The target is a bacterial DUF3795 domain-containing protein.

Target sequence: MIDNKRLELVAPCGIDCGICELYLCRDNQGLFDVLVSKGIPKEKIPCDGCRPNNGACPIMPETCKTYSCVSEKDLAFCTECNSFPCTKLHPAADRANVLPHNMKVYNLNQISRIGTQEFVKHSLENKKRYFSGKMEIGNGPQI

Starting binder sequence: MKFIKKNNLKYASLGKYDFELFPLKTDDGEPILQVNIVKKETQEMRVFFFKVDSTDVSDEILEEKADYALKNVQF

Here is the predicted structure of the unmutated complex.
């Protein structure tokens, strides 16, 4: 059984903070140094995850609007909203191969089918497949 | 293929697979259709993205893209 603290790292928008580099640098000094060299403020990492930070993300100037919406509606995930999927979960257009945005609705639907506990067993493989594959808006091959 | 609507997405089932189809707009406003294809036995899921003319996608286009996903998916 996976620990509840690990499950809390799955954001309401479907992003798994537990496999985010901003979180993972807590156990990897090399990764920490790379992130700082790319301009991430060192005082804002390691990130504790979206839910523990109440939607505050180290790379965002303001609280995430998707998190604020879910929190105001008292929902655990966006899939519980009558308007799911909505424009706050919008895919990245021309930068899909470097941004995780297109994974949000994918992950949310997987979570709804198999639960968060089973989802976290696959989330890293899904992320690797997404960024190593040619997933383009309009012709999005899969794998 | 028959589609069942729930909220802003449509569901279909064919053989060993489930489909989840939903129109979205990208961050710069481009209309797309996201198609998730799910292998019922394992719940493995893959995703396809298609350009569409508008978020009001006809059932003919939904079926066309679901058939494309079925033909091209690799689990």
């Amino acid at each position: 059984m996976i620990d509840n603290k690990r499950l809390e790292l799955v954001a309401p928008c479907g992003i798994d903070c537990g496999i985010c580099e901003l979180y993972l640098c807590r156990d990897n000094q090399g990764l920490f140094d790379v992130l700082v060299s790319k301009g991430i403020p060192k005082e804002k990492i390691p990130c504790d995850g979206c839910r523990p930070n109440n939607g505050a993300c180290p790379i965002m100037p303001e609280t995430c609007k998707t998190y604020s919406c879910v929190s105001e509606k008292d929902l655990a995930f966006c899939t519980e909203c009558n308007s799911f999927p909505c424009t706050k979960l919008h895919p990245a257009a021309d930068r899909a191969n470097v941004l995780p945005h297109n994974m949000k609705v994918y992950n949310l639907n997987q979570i709804s089918r198999i639960g968060t506990q089973e989802f976290v067993k696959h989330s890293l493989e899904n992320k690797k497949r997404y960024f190593s594959g040619k997933m383009e808006i309009g012709n999005g091959p899969q794998i | 293929m028959k589609f069942i609507k729930k909220n802003n997405l449509k569901y279909a089932s064919l053989g060993k697979y489930d489909f989840e189809l939903f129109p979205l707009k990208t961050d710069d406003g481009e209309p797309i259709l996201q198609v998730n294809i799910v292998k019922k036995e394992t719940q493995e899921m893959r995703v396809f993205f298609f350009k569409v003319d508008s978020t009001d996608v006809s059932d003919e286009i939904l079926e066309e893209k679901a058939d494309y996903a079925l033909k091209n998916v690799q689990f």

All structures and shifts in binding described here are computed predictions, not measurements.

The first design carries p.Phe49Gln in binder strand 5, where the phenylalanine rests against target Asn102, Met135 and Ile137. The predicted verdict on this change is reduced binding. The variant cannot be placed reliably on the target, plausibly because a polar amide is a poor substitute for a ring beside methionine and isoleucine. The starting binder remains the running best.

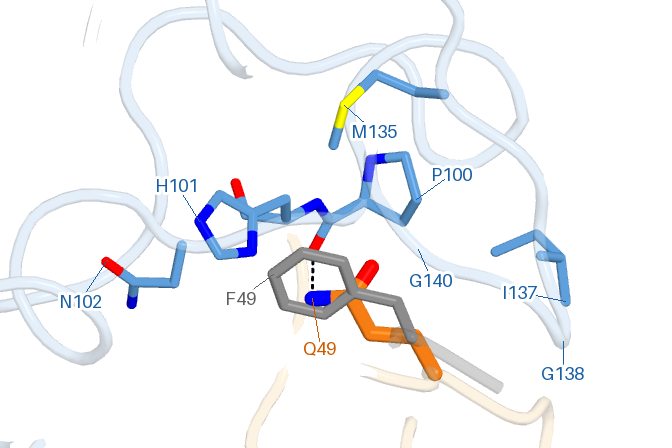
The p.Phe49Gln site near target Asn102, Met135 and Ile137, with the old side chain in gray, the new one in orange and target residues in blue. In every panel, a dashed line is a polar contact in that particular model; the text goes by what most predictions agree on, which may be fewer bonds.

In the same strand, p.Gln43Asp replaces a glutamine that hydrogen-bonds to target Arg113 and touches Ile114. Introducing it into the binder decreases predicted affinity, and it is dropped. No dependable bound structure emerges. Although aspartate could pair with arginine, it may be too short and too highly charged to lie against Ile114.

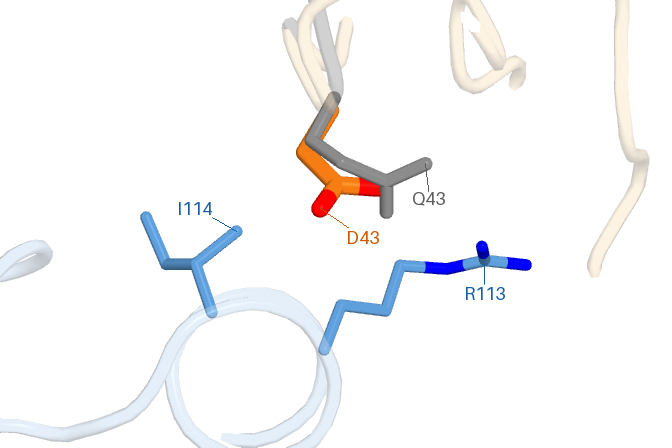
The p.Gln43Asp variant laid onto the earlier design's pose, beside target Arg113 and Ile114.

In strand 3, p.Phe22Leu alters a residue that sits against target Pro85 and Val105. The computed consequence is greatly strengthened binding, and this design becomes the running best. Leucine touches the same target residues, so the contacts alone do not explain the gain. A smaller hydrophobic side chain may let the strand settle more comfortably on this patch.

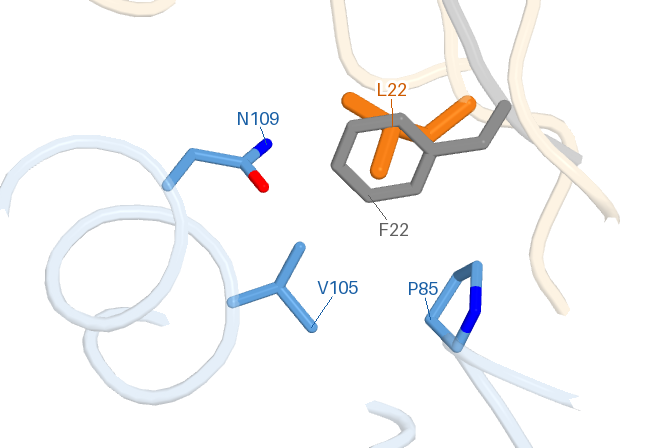
The p.Phe22Leu site with target Pro85, Val105 and Asn109.

The change p.Arg46His replaces a strand 5 arginine that lies against target Arg129 despite their shared positive charge. The predicted affinity of this variant, set against the running best, comes out far behind, so arginine stays. The binding mode is uncertain. Packing by the long arginine side chain may be worth more than any relief from charge repulsion.

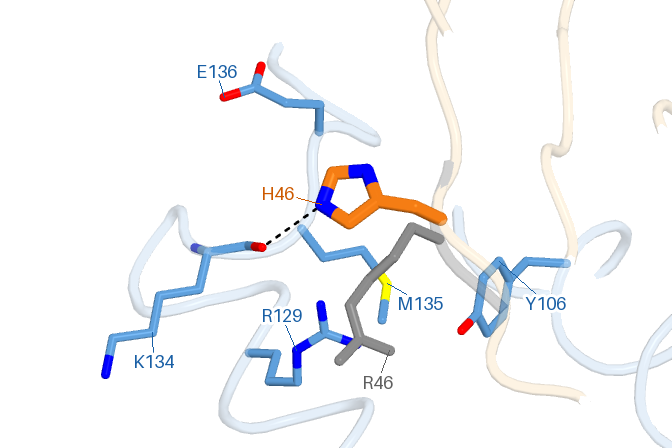
The p.Arg46His site with target Tyr106, Arg129 and Glu136.

Binder Glu20 in strand 3, changed by p.Glu20Leu, touches and hydrogen-bonds to target Asn109 and forms a salt bridge with Arg113. The modelled verdict is sharply reduced binding, and the change is discarded. The complex has no well-defined geometry. Leucine can supply neither polar interaction, which probably accounts for the loss.

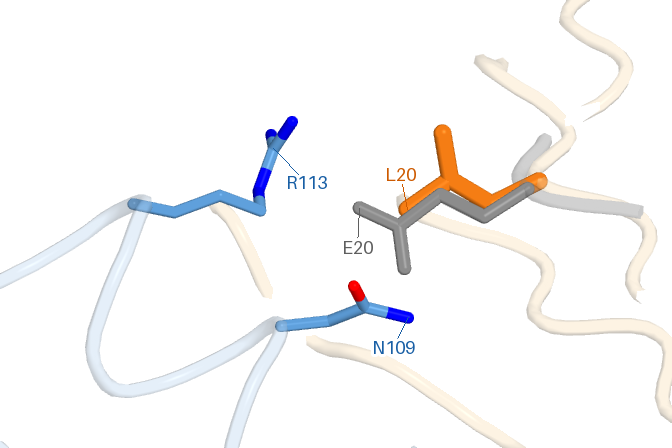
The p.Glu20Leu site with target Asn109 and Arg113.

The change p.Asp27Trp falls in a binder loop, where aspartate touches target Ala92, hydrogen-bonds to the Ala93 backbone and forms a salt bridge with Arg95, while its main chain bonds to that of Pro91. Introducing tryptophan greatly decreases predicted affinity, leaving the running best in place. Its contacts cannot be assigned with confidence. The bulky indole may be hard to accommodate while the two loops keep their backbone pairing.

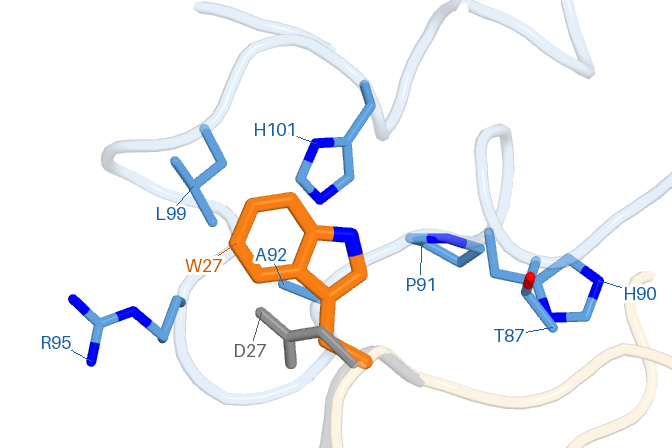
The p.Asp27Trp site with target His90, Pro91, Ala92, Arg95 and His101.

In another loop, p.Asn7Gly removes a binder side chain that leans on target Asn82. The expected consequence is much weaker binding, and asparagine is retained. No trustworthy arrangement of the complex is obtained. Glycine may both give up the contact and loosen the loop next to binder Asn8, which hydrogen-bonds to the target backbone.

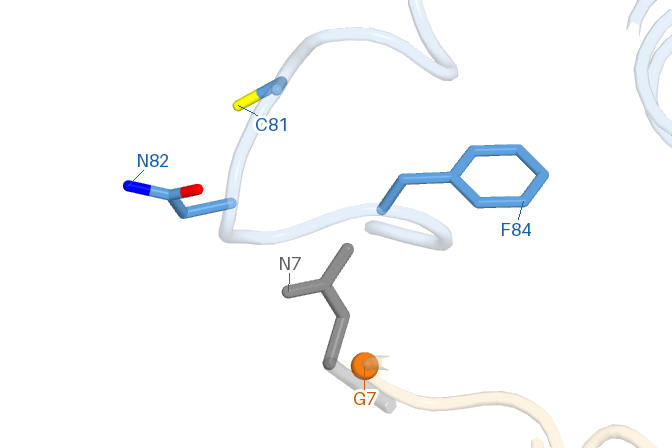
The p.Asn7Gly site with target Cys81, Asn82 and Phe84.

In strand 5, p.Val47Phe enlarges a residue in contact with target Tyr106 and Met135. The computed affinity of this variant comes out far ahead of the running best, and the change is carried forward with p.Phe22Leu. The new ring lies against target Tyr106 and Tyr130. Elsewhere, binder Phe49 gains contact with target Pro91, and binder Asp27 comes near the similarly charged target Asp94. The likely benefit is that a longer hydrophobic side chain fills space toward Tyr130 that valine cannot reach.

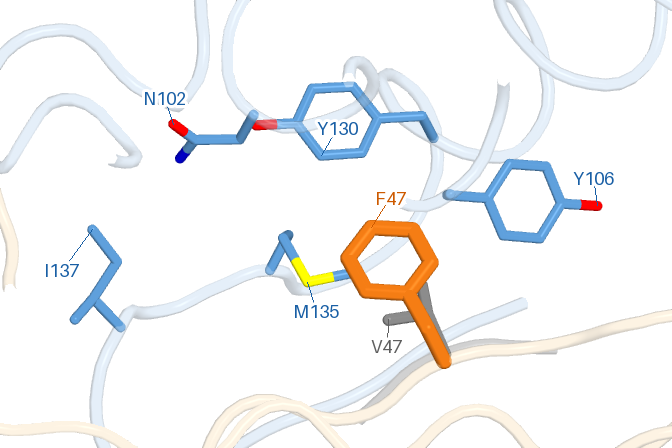
The p.Val47Phe site with target Tyr106, Tyr130 and Met135.

The change p.Leu9Gln puts a polar residue in strand 2, where leucine touches target Phe84 and Pro85. The predicted verdict is improved binding, making this design the running best. Glutamine hydrogen-bonds to target Asn109, and binder Asp18 now rests against target Arg113. The binder gives up hydrogen bonds from Gln43 to target Arg113 and from the Phe49 backbone to target Gly140, as well as contact between its Lys51 and target Gly138. The new amide pairing may outweigh these losses, though the wider rearrangement leaves the cause uncertain.

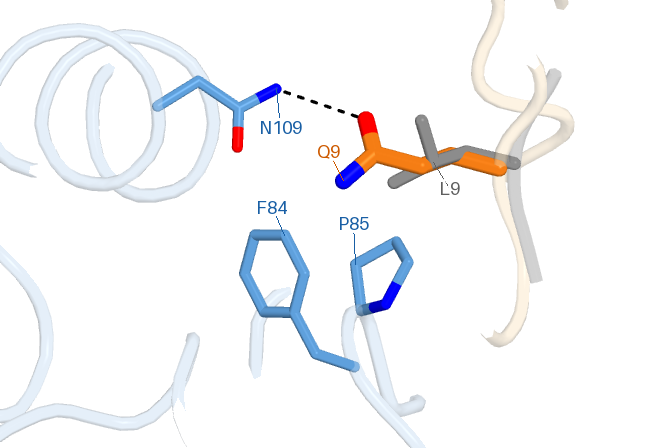
The p.Leu9Gln site with target Phe84, Pro85 and Asn109.

In strand 3, p.Asp18Glu lengthens an acidic residue that both touches target Arg113 and forms a salt bridge with it. Introducing it leaves modelled affinity essentially unchanged, and it is not adopted. Glutamate keeps the salt bridge without the close packing, suggesting that charge matters more here than exact length.

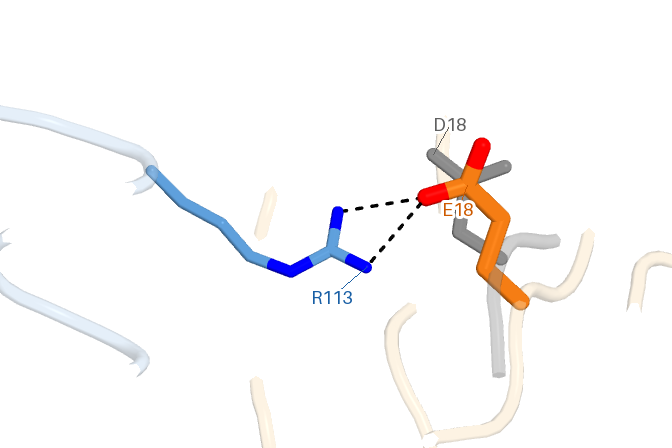
The p.Asp18Glu site with target Arg113.

Further along that strand, p.Leu24Tyr replaces a leucine nestled against target Pro85, His90 and Pro91. The predicted consequence is weakened binding, so leucine stays. Tyrosine keeps those partners and adds target Val105, while binder Gln9 and Leu22 reach target Phe84 and binder Asp27 reaches target His90. These added contacts do not explain the decline. The larger ring or its hydroxyl may fit poorly in a site suited to a compact nonpolar group.

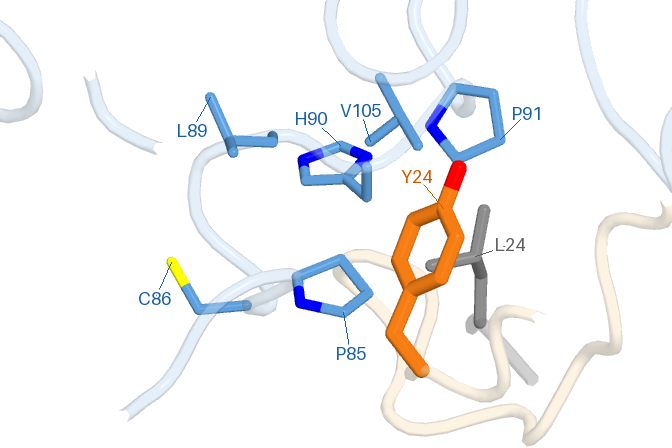
The p.Leu24Tyr site with target Pro85, His90, Pro91 and Val105.

Next door, p.Lys25Leu changes a binder residue whose backbone hydrogen-bonds to target His90. The variant's expected affinity comes out about even with the running best, which is kept. Leucine only grazes target His90 and Pro91. Since the original contact uses the main chain, the side chain probably contributes little.

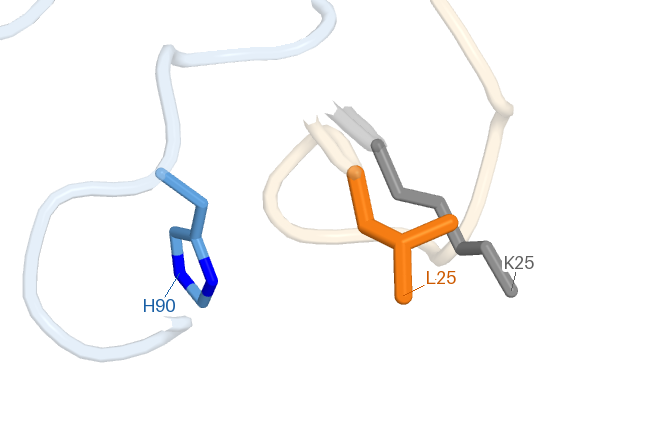
The p.Lys25Leu site with target His90.

In strand 4, p.Val38Glu places an acid where valine lies against target Arg113. The computed verdict is greatly reduced binding, and the change is rejected. Glutamate keeps the contact and adds a salt bridge, and binder Gln9 gains contact with target Phe84. However, packing is lost between binder Asp18 and target Arg113, and between binder Met45 and target Asn109. With binder Asp18 and Glu20 already paired to this arginine, another carboxylate may crowd and repel its neighbours.

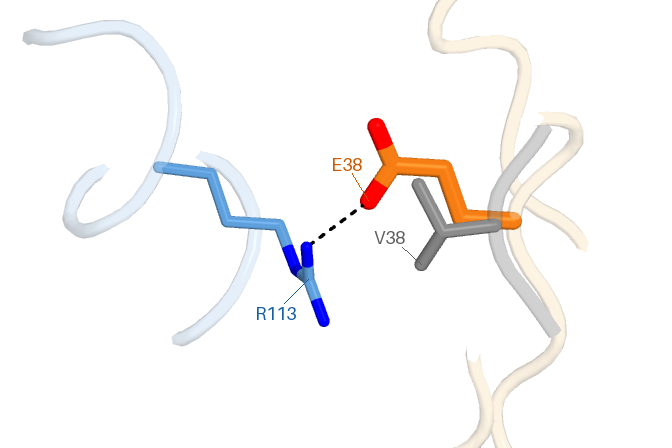
The p.Val38Glu site with target Arg113.

The change p.Leu24Glu returns to the strand 3 leucine that contacts target Pro85, His90 and Pro91. Introducing glutamate decreases predicted affinity by a wide margin, and the running best stands. The variant finds no reliable placement. Burying a charge between prolines is probably costly, which agrees with the preference for a compact nonpolar residue inferred from tyrosine.

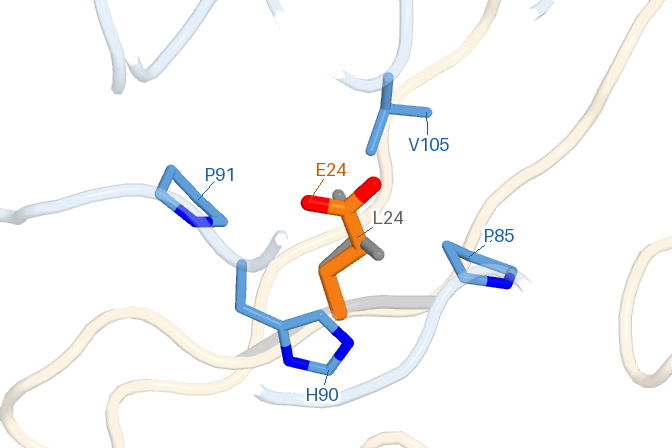
The p.Leu24Glu variant laid onto the earlier design's pose, with target Pro85, His90, Pro91 and Val105.

With p.Asn7Tyr, an aromatic ring replaces the binder loop asparagine that touches target Asn82. The modelled consequence is severely weakened binding, and the change is set aside. Tyrosine makes no consistent target contact. Binder Asn8 loses its hydrogen bonds to the backbone of target Ser83 and Phe84, and binder Gln9 loses its bond to target Asn109. Together with the glycine result, this suggests that asparagine helps hold the segment in position.

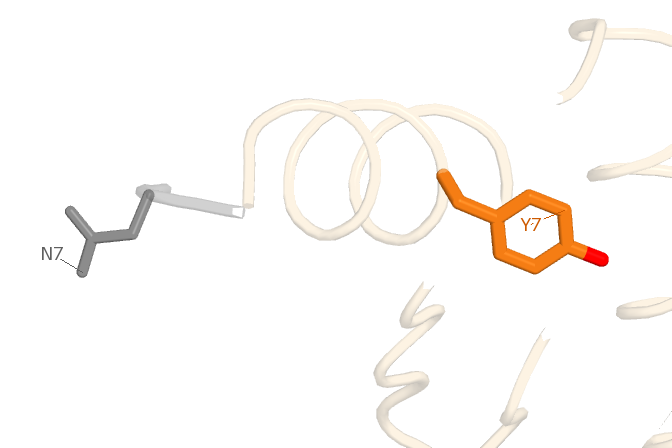
The p.Asn7Tyr site, with the old binder laid onto the new pose and no target residue close enough to be drawn.

In helix 1, p.Tyr68Phe removes the hydroxyl from a binder residue with no stable target contact. Set against the running best, its predicted affinity comes out roughly level, and tyrosine is kept. Phenylalanine just brushes target Gly138 and Asn139, so the position seems too peripheral for the hydroxyl to matter.

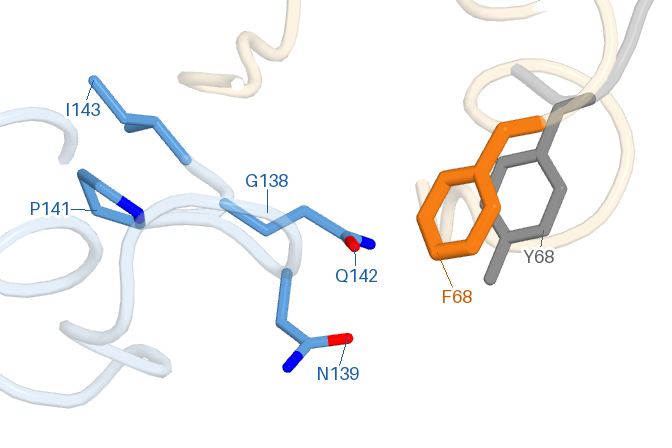
The p.Tyr68Phe site with target Gly138, Asn139 and Pro141.

The change p.Asp27Tyr revisits the binder loop aspartate, which engages target Pro91, Ala92, Ala93 and Arg95 but also sits near the negative charge of Asp94. The predicted verdict is practically unchanged binding, and the change is not carried forward. Tyrosine preserves the backbone bond to target Pro91, lies against His90 and His101, and hydrogen-bonds to His101. Binder Asp28 takes over the salt bridge with target Arg95, and binder Leu24 reaches target Val105. These gains appear to offset the lost contacts, an exchange that the larger tryptophan may be unable to make.

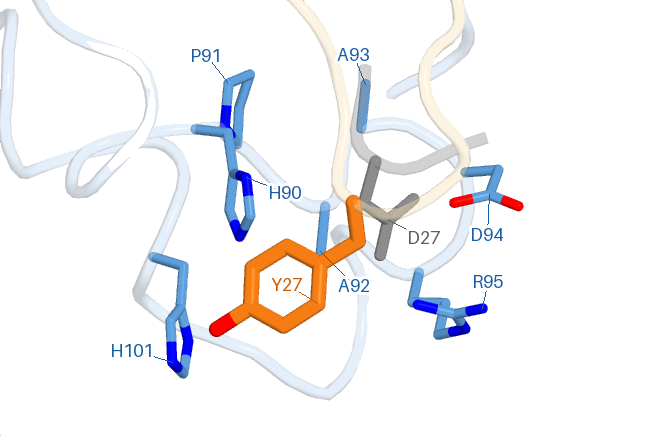
The p.Asp27Tyr site with target His90, Pro91, Asp94, Arg95 and His101.

With p.Tyr68Leu, the helix 1 tyrosine, which has no persistent target partner, gives way to an aliphatic residue. Introducing it leaves computed affinity about the same, and the running best is retained. Leucine also lacks a lasting contact, while at target Arg113 binder Gln43 regains its hydrogen bond and binder Asp18 loses its packing. Like the phenylalanine variant, this points to a position with little role at the interface.

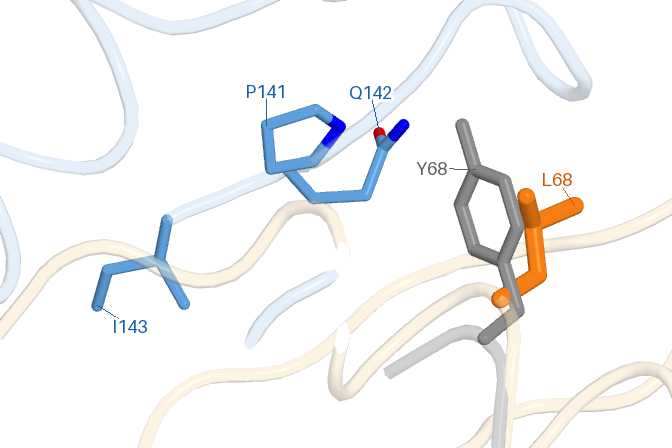
The p.Tyr68Leu site with target Pro141, Gln142 and Ile143.

In strand 5, p.Phe47Met replaces the ring that, in the running best, contacts target Tyr106, Tyr130 and Met135. The expected consequence is preserved binding, and phenylalanine stays. Methionine lies against both tyrosines, and its backbone hydrogen-bonds to target Tyr130. Taken with the valine comparison, this implies that hydrophobic reach matters more here than aromaticity.

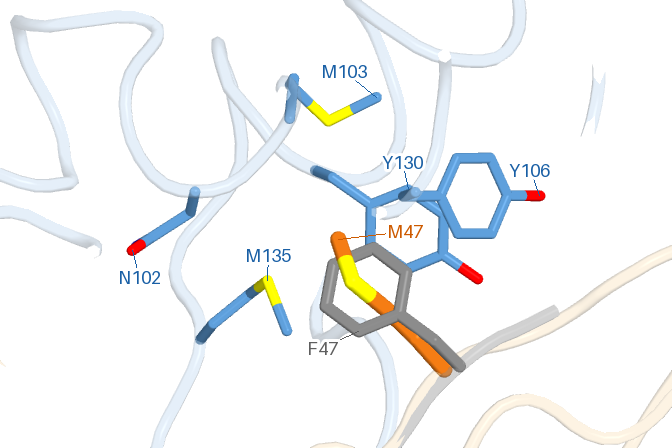
The p.Phe47Met site with target Tyr106, Tyr130 and Met135.

The best design overall is p.Leu9Gln/p.Phe22Leu/p.Val47Phe. It is predicted to bind far better than the starting binder, and its interface is modelled with confidence.

Final binder sequence: MKFIKKNNQKYASLGKYDFELLPLKTDDGEPILQVNIVKKETQEMRFFFFKVDSTDVSDEILEEKADYALKNVQF

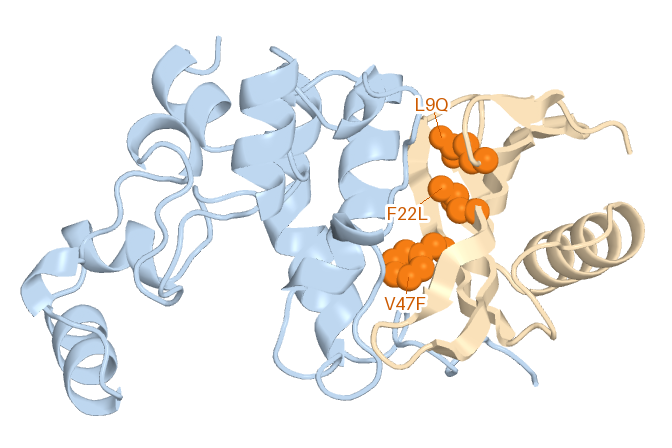
The whole final complex, with the target in pale blue, the binder in pale orange and the side chains that differ from the start as orange spheres.

Against this target, the predictions favor a binder whose strands present hydrophobic side chains of well-matched size. Leucine is preferred at binder positions 22 and 24, which together cover target Pro85, His90, Pro91 and Val105. Binder position 47 needs enough nonpolar length to span target Tyr106 and Tyr130, which phenylalanine or methionine provides, and binder position 49 does better with phenylalanine than glutamine beside target Ile137.

The favored polar contacts center on target Asn109 and Arg113, met by binder Gln9, Glu20 and either acid at position 18. The predictions also favor keeping binder Asn7 against target Asn82, binder Gln43 against target Ile114, and binder Arg46 against target Arg129. Binder position 27 accepts aspartate or tyrosine, both of which keep the backbone bond to target Pro91, while binder positions 25 and 68 tolerate the changes tried.

On the binder, the predictions argue against the aromatic residues tried at positions 22 and 24, an acid at 24, 38 or 43, leucine at 20, tryptophan at 27, histidine at 46, and glycine or tyrosine at 7. Extra contacts or an added salt bridge do not by themselves raise predicted affinity, which appears to depend more on how well each side chain's size and charge suit its surroundings.